Student: The target is the flagellar assembly factor FliW from Bacillaceae: MKVATKYFGEVTVEDKEIVHFSQGLPGFRHINEFILLPLPDAPMYSVLQAVGEKETAFVTANPYLFFKDYEFDIDENSKVELQLETPEDVGLYCVLTVRDPFRESTINLQAPVVINKRTNQAKQLILNSSRYHTKHGIADQKAGDEHVNP

The starting minibinder is: MKKKKKKKDGWRIVNIMDSEKEAKELLKELKKKGVDVRKLLKEKGLPVFVDDYGIINKIEPKGKSEEERKKEREKTKKKLIKEFKKEIKKRE

Backbone model:
Amino acid sequence: MKVATKYFGEVTVEDKEIVHFSQGLPGFRHINEFILLPLPDAPMYSVLQAVGEKETAFVTANPYLFFKDYEFDIDENSKVELQLETPEDVGLYCVLTVRDPFRESTINLQAPVVINKRTNQAKQLILNSSRYHTKHGIADQKAGDEHVNP
Amino acid sequence: MKKKKKKKDGWRIVNIMDSEKEAKELLKELKKKGVDVRKLLKEKGLPVFVDDYGIINKIEPKGKSEEERKKEREKTKKKLIKEFKKEIKKRE
């Protein structure tokens, strides 16, 4: 099928590549279908592109690229909803707020997106930790500043 | 002695390899030699996965103490390094 995208024009994807958010995303509950596209020349980043809404797209990265100590739980209900059975099922993505220059960008550590890579079922978790917020500076990972001062 | 009530009712996701210099160098060498690291890890039955960014993450059952987790993480790291070295040696 063909998907109009925010950053890459029109792309052709197979139906099996569609990522399904049965409960949608917070703020975008009317959108249940996304595709995950690698960012050109930066393969460590991906774009989560809404199917059917060209302007709705989220730049994502694995949080461990910036925050080595990031650690979170997937509760049993979420495991069942996502049909997670083995370690290799887990795809982990956090949404960036991209800035110019890029080093000023932030990452949402409070609400990781988990995708079962075998089933393409997906859910955005909301963590109840005081350590993690919706905006952590990606340039701050060397200092580890979200752990340090009250 | 009391038993834990919950053993595997959820998962904790943690980065296990990115801070370990030796493991990072071995992973680079495996990729240079064309090794499919995901397939290697699956064949060895380790509770780890390589994400889309090439970072090795561990999945831990809930209900373990932090001391048990630390010990298991070290054991898993040592086993990964051993298997990586063995696979590199095969491709000399």
């Amino acid at each position: 099928m063909k998907v109009a995208t925010k950053y890459f024009g029109e792309v052709t994807v197979e139906d099996k590549e569609i990522v399904h958010f049965s409960q949608g995303l917070p703020g975008f509950r009317h959108i249940n279908e996304f595709i995950l596209l690698p960012l050109p020349d930066a393969p460590m980043y991906s774009v989560l592109q809404a199917v059917g809404e060209k302007e709705t797209a989220f730049v994502t990265a694995n949080p461990y690229l910036f925050f080595k100590d990031y650690e979170f739980d997937i509760d049993e209900n979420s495991k069942v909803e996502l049909q997670l059975e083995t370690p290799e099922d887990v795809g982990l993505y956090c949404v960036l707020t991209v800035r110019d220059p890029f080093r000023e960008s932030t990452i949402n550590l409070q609400a990781p997106v988990v995708i079962n890579k075998r089933t393409n079922q997906a859910k955005q978790l909301i963590l109840n930790s005081s350590r993690y917020h919706t905006k952590h500076g990606i340039a701050d990972q060397k200092a580890g500043d979200e752990h340090v001062n009250p | 002695m009391k038993k834990k009530k919950k053993k595997k009712d959820g998962w904790r996701i943690v980065n296990i390899m990115d801070s370990e210099k030796e493991a990072k160098e071995l992973l680079k060498e495996l990729k240079k030699k064309g090794v499919d690291v995901r397939k290697l890890l699956k064949e060895k039955g380790l509770p780890v996965f390589v994400d889309d960014y090439g970072i090795i993450n561990k999945i831990e059952p809930k209900g373990k103490s932090e001391e048990e987790r630390k010990k298991e993480r070290e054991k898993t790291k040592k086993k990964l390094i051993k298997e990586f070295k063995k696979e590199i040696k095969k491709r000399e």

Tutor: All structures and outcomes here are computed predictions, untested by experiment.

Student: What does R12D+Y53L do to the binder?

Tutor: It gives a predicted loss. In the starting template, R12 on strand 1 forms salt bridges with target E71 and D73, while loop residue Y53 rests on target M44 and N62. The variant cannot be placed reliably. Aspartate probably repels those acidic partners, but the effects of the edits cannot be separated.

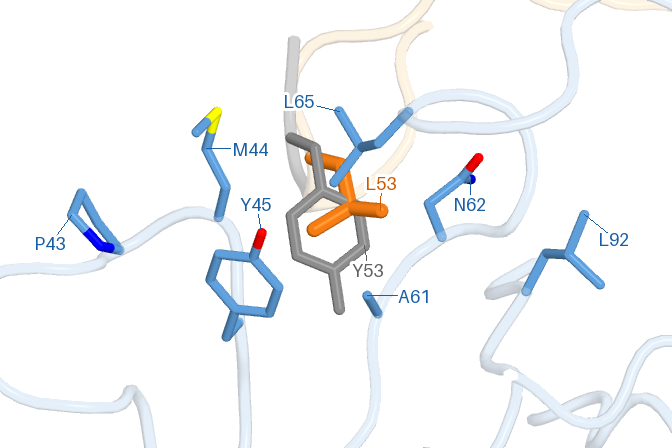
Y53L, overlaid on the earlier pose near target M44 and N62, with the old side chain gray, the new orange and target residues blue. Each close-up shows one of several predicted models, with close polar atoms joined by dashes; some don't hold up in repeat predictions, and the text doesn't count them.

Student: And W11Y+N15L?

Tutor: The modelled interface deteriorates, leaving no dependable pose. Binder W11, on strand 1, lies against target K79, L84, E85, T86 and V90, and loop residue N15 touches target Y64. Tyrosine may cover that broad patch less well than tryptophan, though N15L could also contribute.

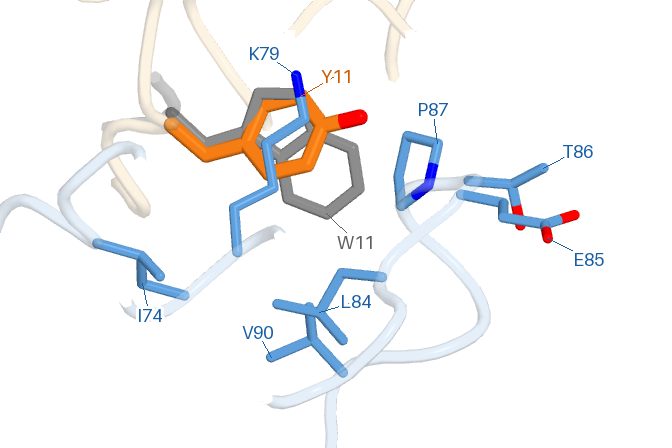
W11Y beside target K79, L84 and V90.

Student: How does G10Q+I13K fare?

Tutor: It is inferior by the score, and its placement is uncertain. Binder G10 only grazes the target from a loop, whereas I13 on strand 1 pairs with the backbone of target F72 and nestles against F72 and I74. Burying a charged lysine there is a plausible cost.

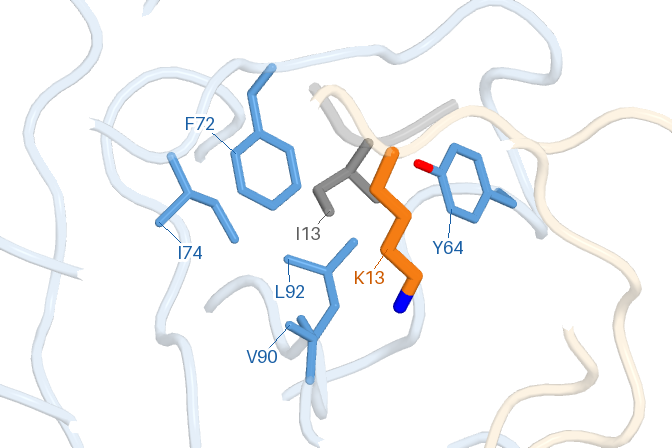
I13K among target Y64, F72 and I74.

Student: What about I13V?

Tutor: That is a predicted gain, and it becomes the template. Valine keeps the contacts with target F72 and I74, and adds packing and a backbone hydrogen bond with target Y64. Binder W11 also reaches target P87, and F49 reaches target L92, although D52 loses its hydrogen bond to target Y93. A smaller side chain that still favors strands may let the surfaces settle together.

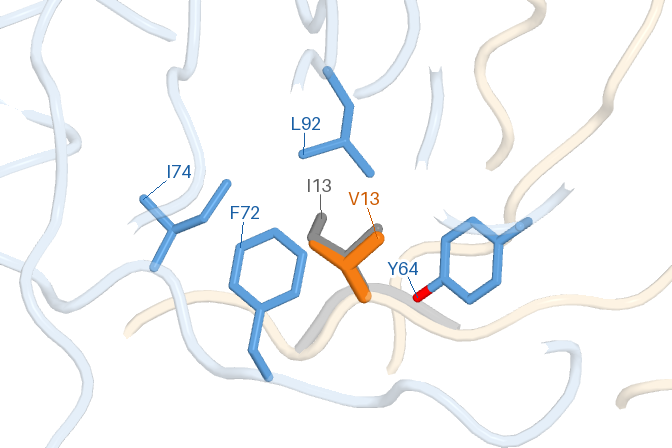
I13V with target Y64, F72 and I74.

Student: What happens with R69I?

Tutor: The prediction is essentially unchanged, so the template stays. Binder R69, on helix 3, forms a salt bridge with target E71, while isoleucine makes no lasting contact. The bridge seems dispensable, perhaps because binder R12 and R73 also pair with that glutamate.

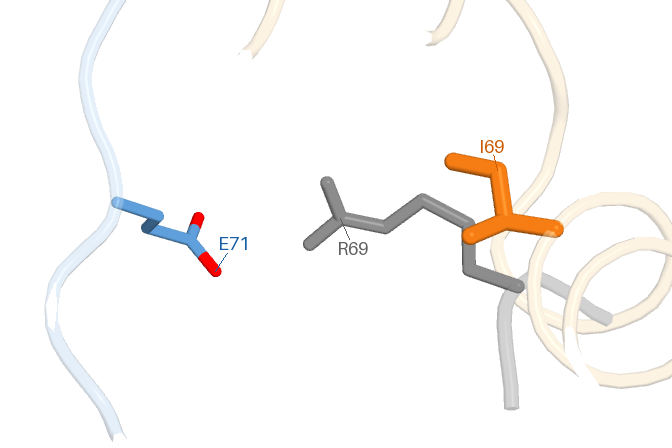
R69I and target E71.

Student: And K42R?

Tutor: The modelled interface improves, and the edit is kept. On binder helix 2, lysine touches target E88 and makes a hydrogen bond involving the backbone. Arginine retains the packing and replaces that bond with a salt bridge, its broad charged tip presumably meeting the carboxylate more easily.

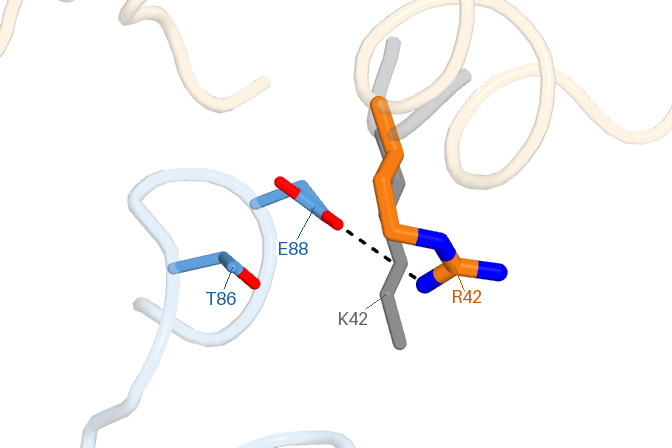
K42R near target T86 and E88.

Student: What comes of W11M+V13I?

Tutor: A large predicted loss. Methionine preserves the backbone pairing with target I74 but gives up target E85, T86, P87 and V90, and isoleucine no longer leans on target Y64. A flexible chain probably replaces the broad indole ring poorly, though this variant also undoes an earlier gain.

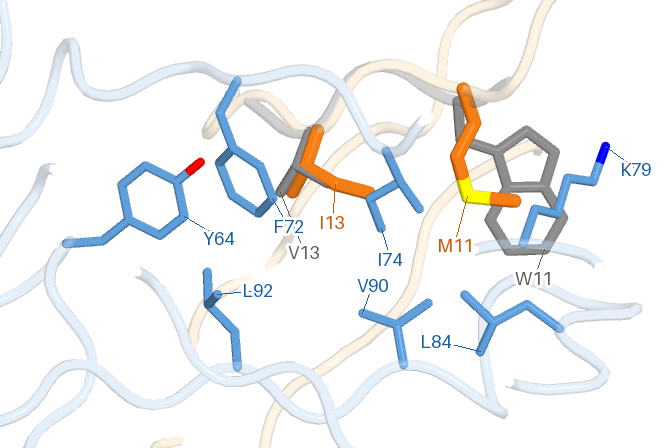
W11M+V13I with target Y64, F72, I74, K79 and L84.

Student: How about F49L?

Tutor: It is predicted to bind much more weakly, with no trustworthy pose. Binder F49, on strand 2, sits against target E88, V90 and L92. Leucine is also hydrophobic, so the ring's size or flat shape seems to matter.

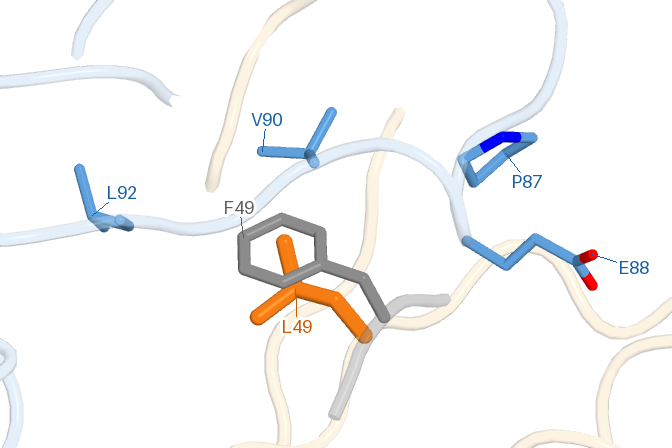
F49L facing target P87, E88, V90 and L92.

Student: What does N15G+S19Y do?

Tutor: It is far superior by the score and becomes the template. Both edits lie in a binder loop. N15 rests on target Y64, whereas glycine only brushes target Y64, K68 and Y70, and neither residue at position 19 holds a steady contact. The contacts do not explain the gain. Glycine might relax the backbone, but neither edit can be credited alone.

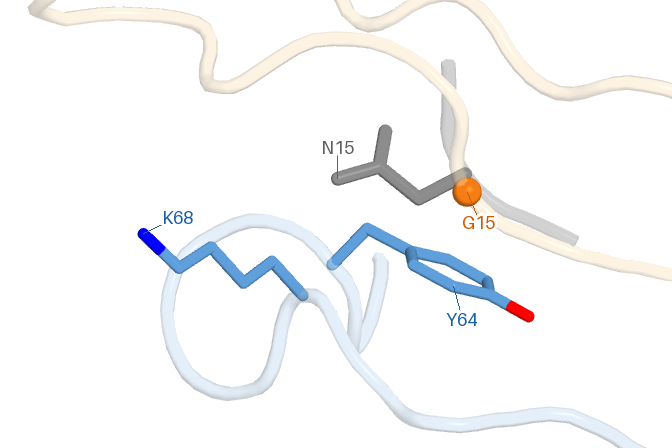
N15G near target Y64 and K68.

Student: And Y53N+N57M?

Tutor: This brings a predicted gain, and both edits carry forward. In the binder loop, Y53 lies on target P43, M44 and L65; asparagine keeps M44 and hydrogen-bonds to the P43 backbone. On strand 3, M57 gives up asparagine's hydrogen bond to target N62, keeps target Y64 and reaches target L92. Binder Y19 now settles on target M44 and L65, possibly using room freed at position 53.

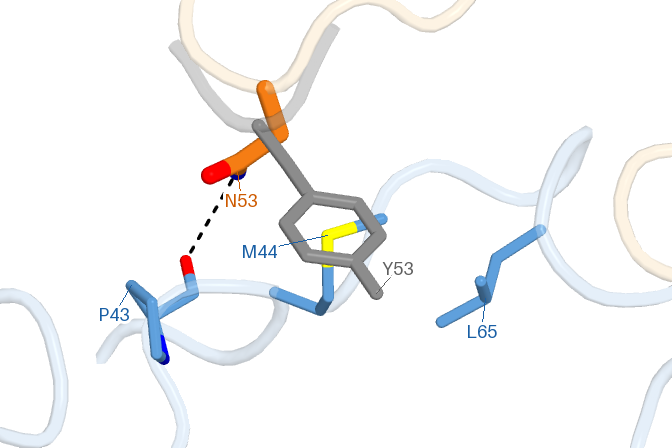
Y53N beside target P43, M44 and L65.

Student: What about E20M+F49A?

Tutor: The variant is inferior by the score. Binder loop position 20 has no stable contact before or after. Alanine at 49 still touches target E88 and V90 but loses P87, and binder Y19 leaves target M44 and L65. Removing the ring is the likelier cause.

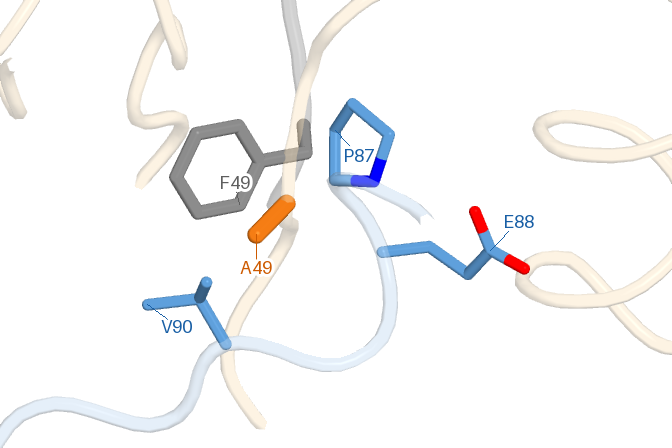
F49A with target P87, E88 and V90.

Student: How does V14L compare?

Tutor: It comes out about level, so the template keeps valine. Either residue on binder strand 1 touches target E71. Leucine adds a backbone hydrogen bond to target Y64, while target V90 exchanges binder F49 for I59, with no evident net benefit.

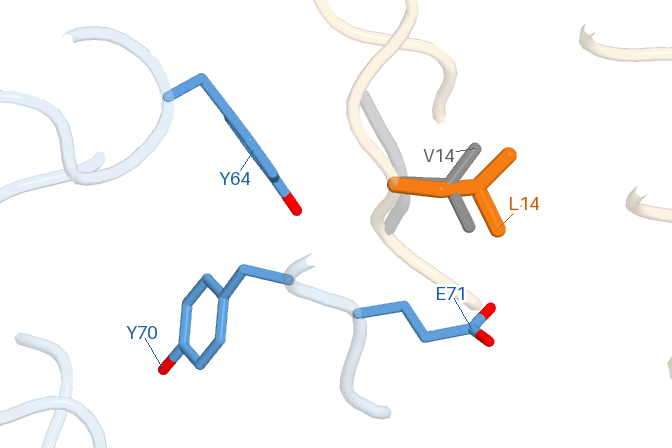
V14L near target Y64, Y70 and E71.

Student: And D18Y?

Tutor: The modelled interface deteriorates sharply. Binder loop residue D18 touches target K68; tyrosine keeps that contact, hydrogen-bonds to the K68 backbone and reaches target Y64. However, binder V13 loses its packing on target Y64, and I55 loses target M44. The bulky ring may gain contacts at the expense of more valuable ones.

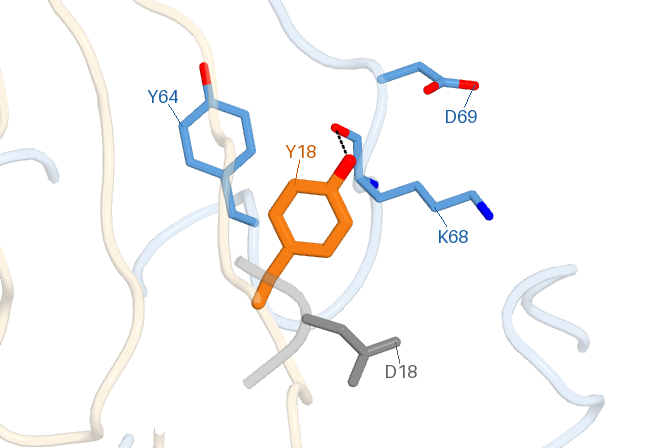
D18Y near target Y64, K68 and D69, with the old binder overlaid on the new pose.

Student: What does F49A do alone?

Tutor: It produces a large predicted loss. Alanine again loses target P87, while binder V13 and I55 lose packing on target Y64 and M44, respectively. This suggests that the ring helps seat the wider interface. The contacts leave unclear why the loss is milder alongside E20M.

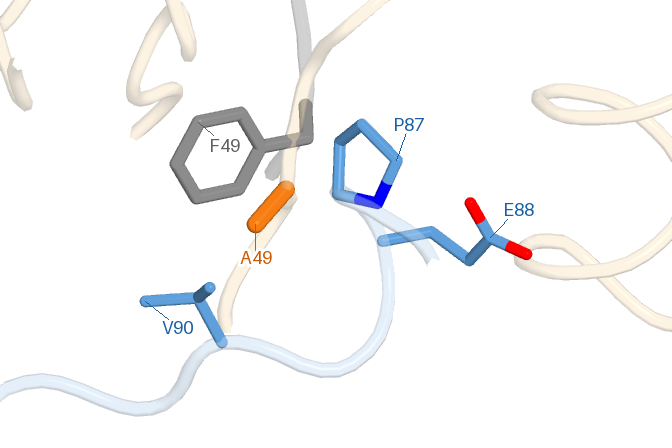
F49A opposite target P87, E88 and V90.

Student: What about W11E+G15Y?

Tutor: It is predicted to bind far more weakly, and no reliable pose emerges. Glutamate puts a charge where binder W11 covers target L84, P87 and V90, close to the acidic target E85. Tyrosine may also crowd the loop where glycine skims target Y64. Either edit could be responsible.

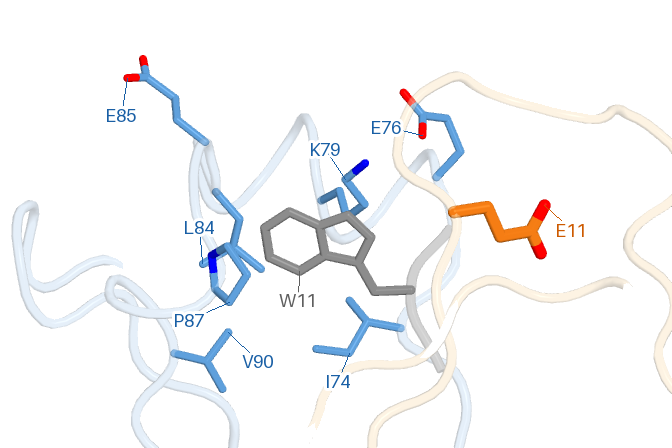
W11E, overlaid on the earlier pose near target L84, E85, P87 and V90.

Student: And V13A+D51V?

Tutor: That variant is far inferior by the score. Alanine keeps the backbone hydrogen bonds but stops packing against target Y64 and I74. On binder strand 2, valine replaces the hydrogen bond from D51 to target N62 with simple packing. An underfilled site and a lost polar partner may both contribute.

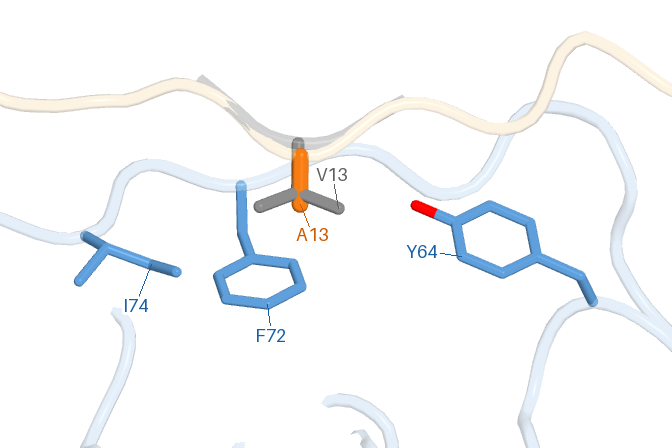
V13A with target Y64, F72 and I74.

Student: Which design is best overall?

Tutor: The template carrying I13V+N15G+S19Y+K42R+Y53N+N57M has a confidently modelled interface and is predicted to bind much more tightly than the start: MKKKKKKKDGWRVVGIMDYEKEAKELLKELKKKGVDVRKLLREKGLPVFVDDNGIIMKIEPKGKSEEERKKEREKTKKKLIKEFKKEIKKRE

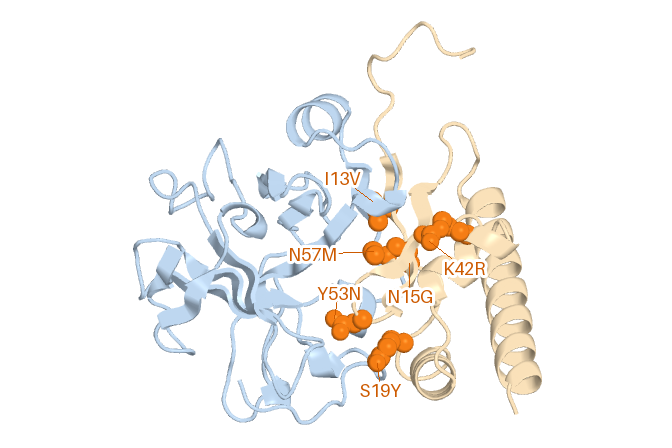
The final complex, with the target pale blue, the binder pale orange and side chains that differ from the start as orange spheres.

Student: So what does FliW want from a binder?

Tutor: The predictions favor a binder strand paired with the backbone of target F72 and I74, supported by well-fitted hydrophobic side chains. They favor tryptophan at binder position 11 for the patch around target L84 and V90, valine at 13 against target Y64, F72 and I74, and phenylalanine at 49 over target P87, E88 and V90.

Around that core, they favor arginine at 42 near target E88, and are consistent with keeping binder R12 by target E71 and D73 and binder D51 by target N62. Binder G15 with Y19, and N53 with M57, are favored as pairs. They argue against shrinking F49 or placing tyrosine at 18. Less directly, since those edits come in combinations, they also discourage replacing W11, an acid at 12, and lysine or alanine at 13.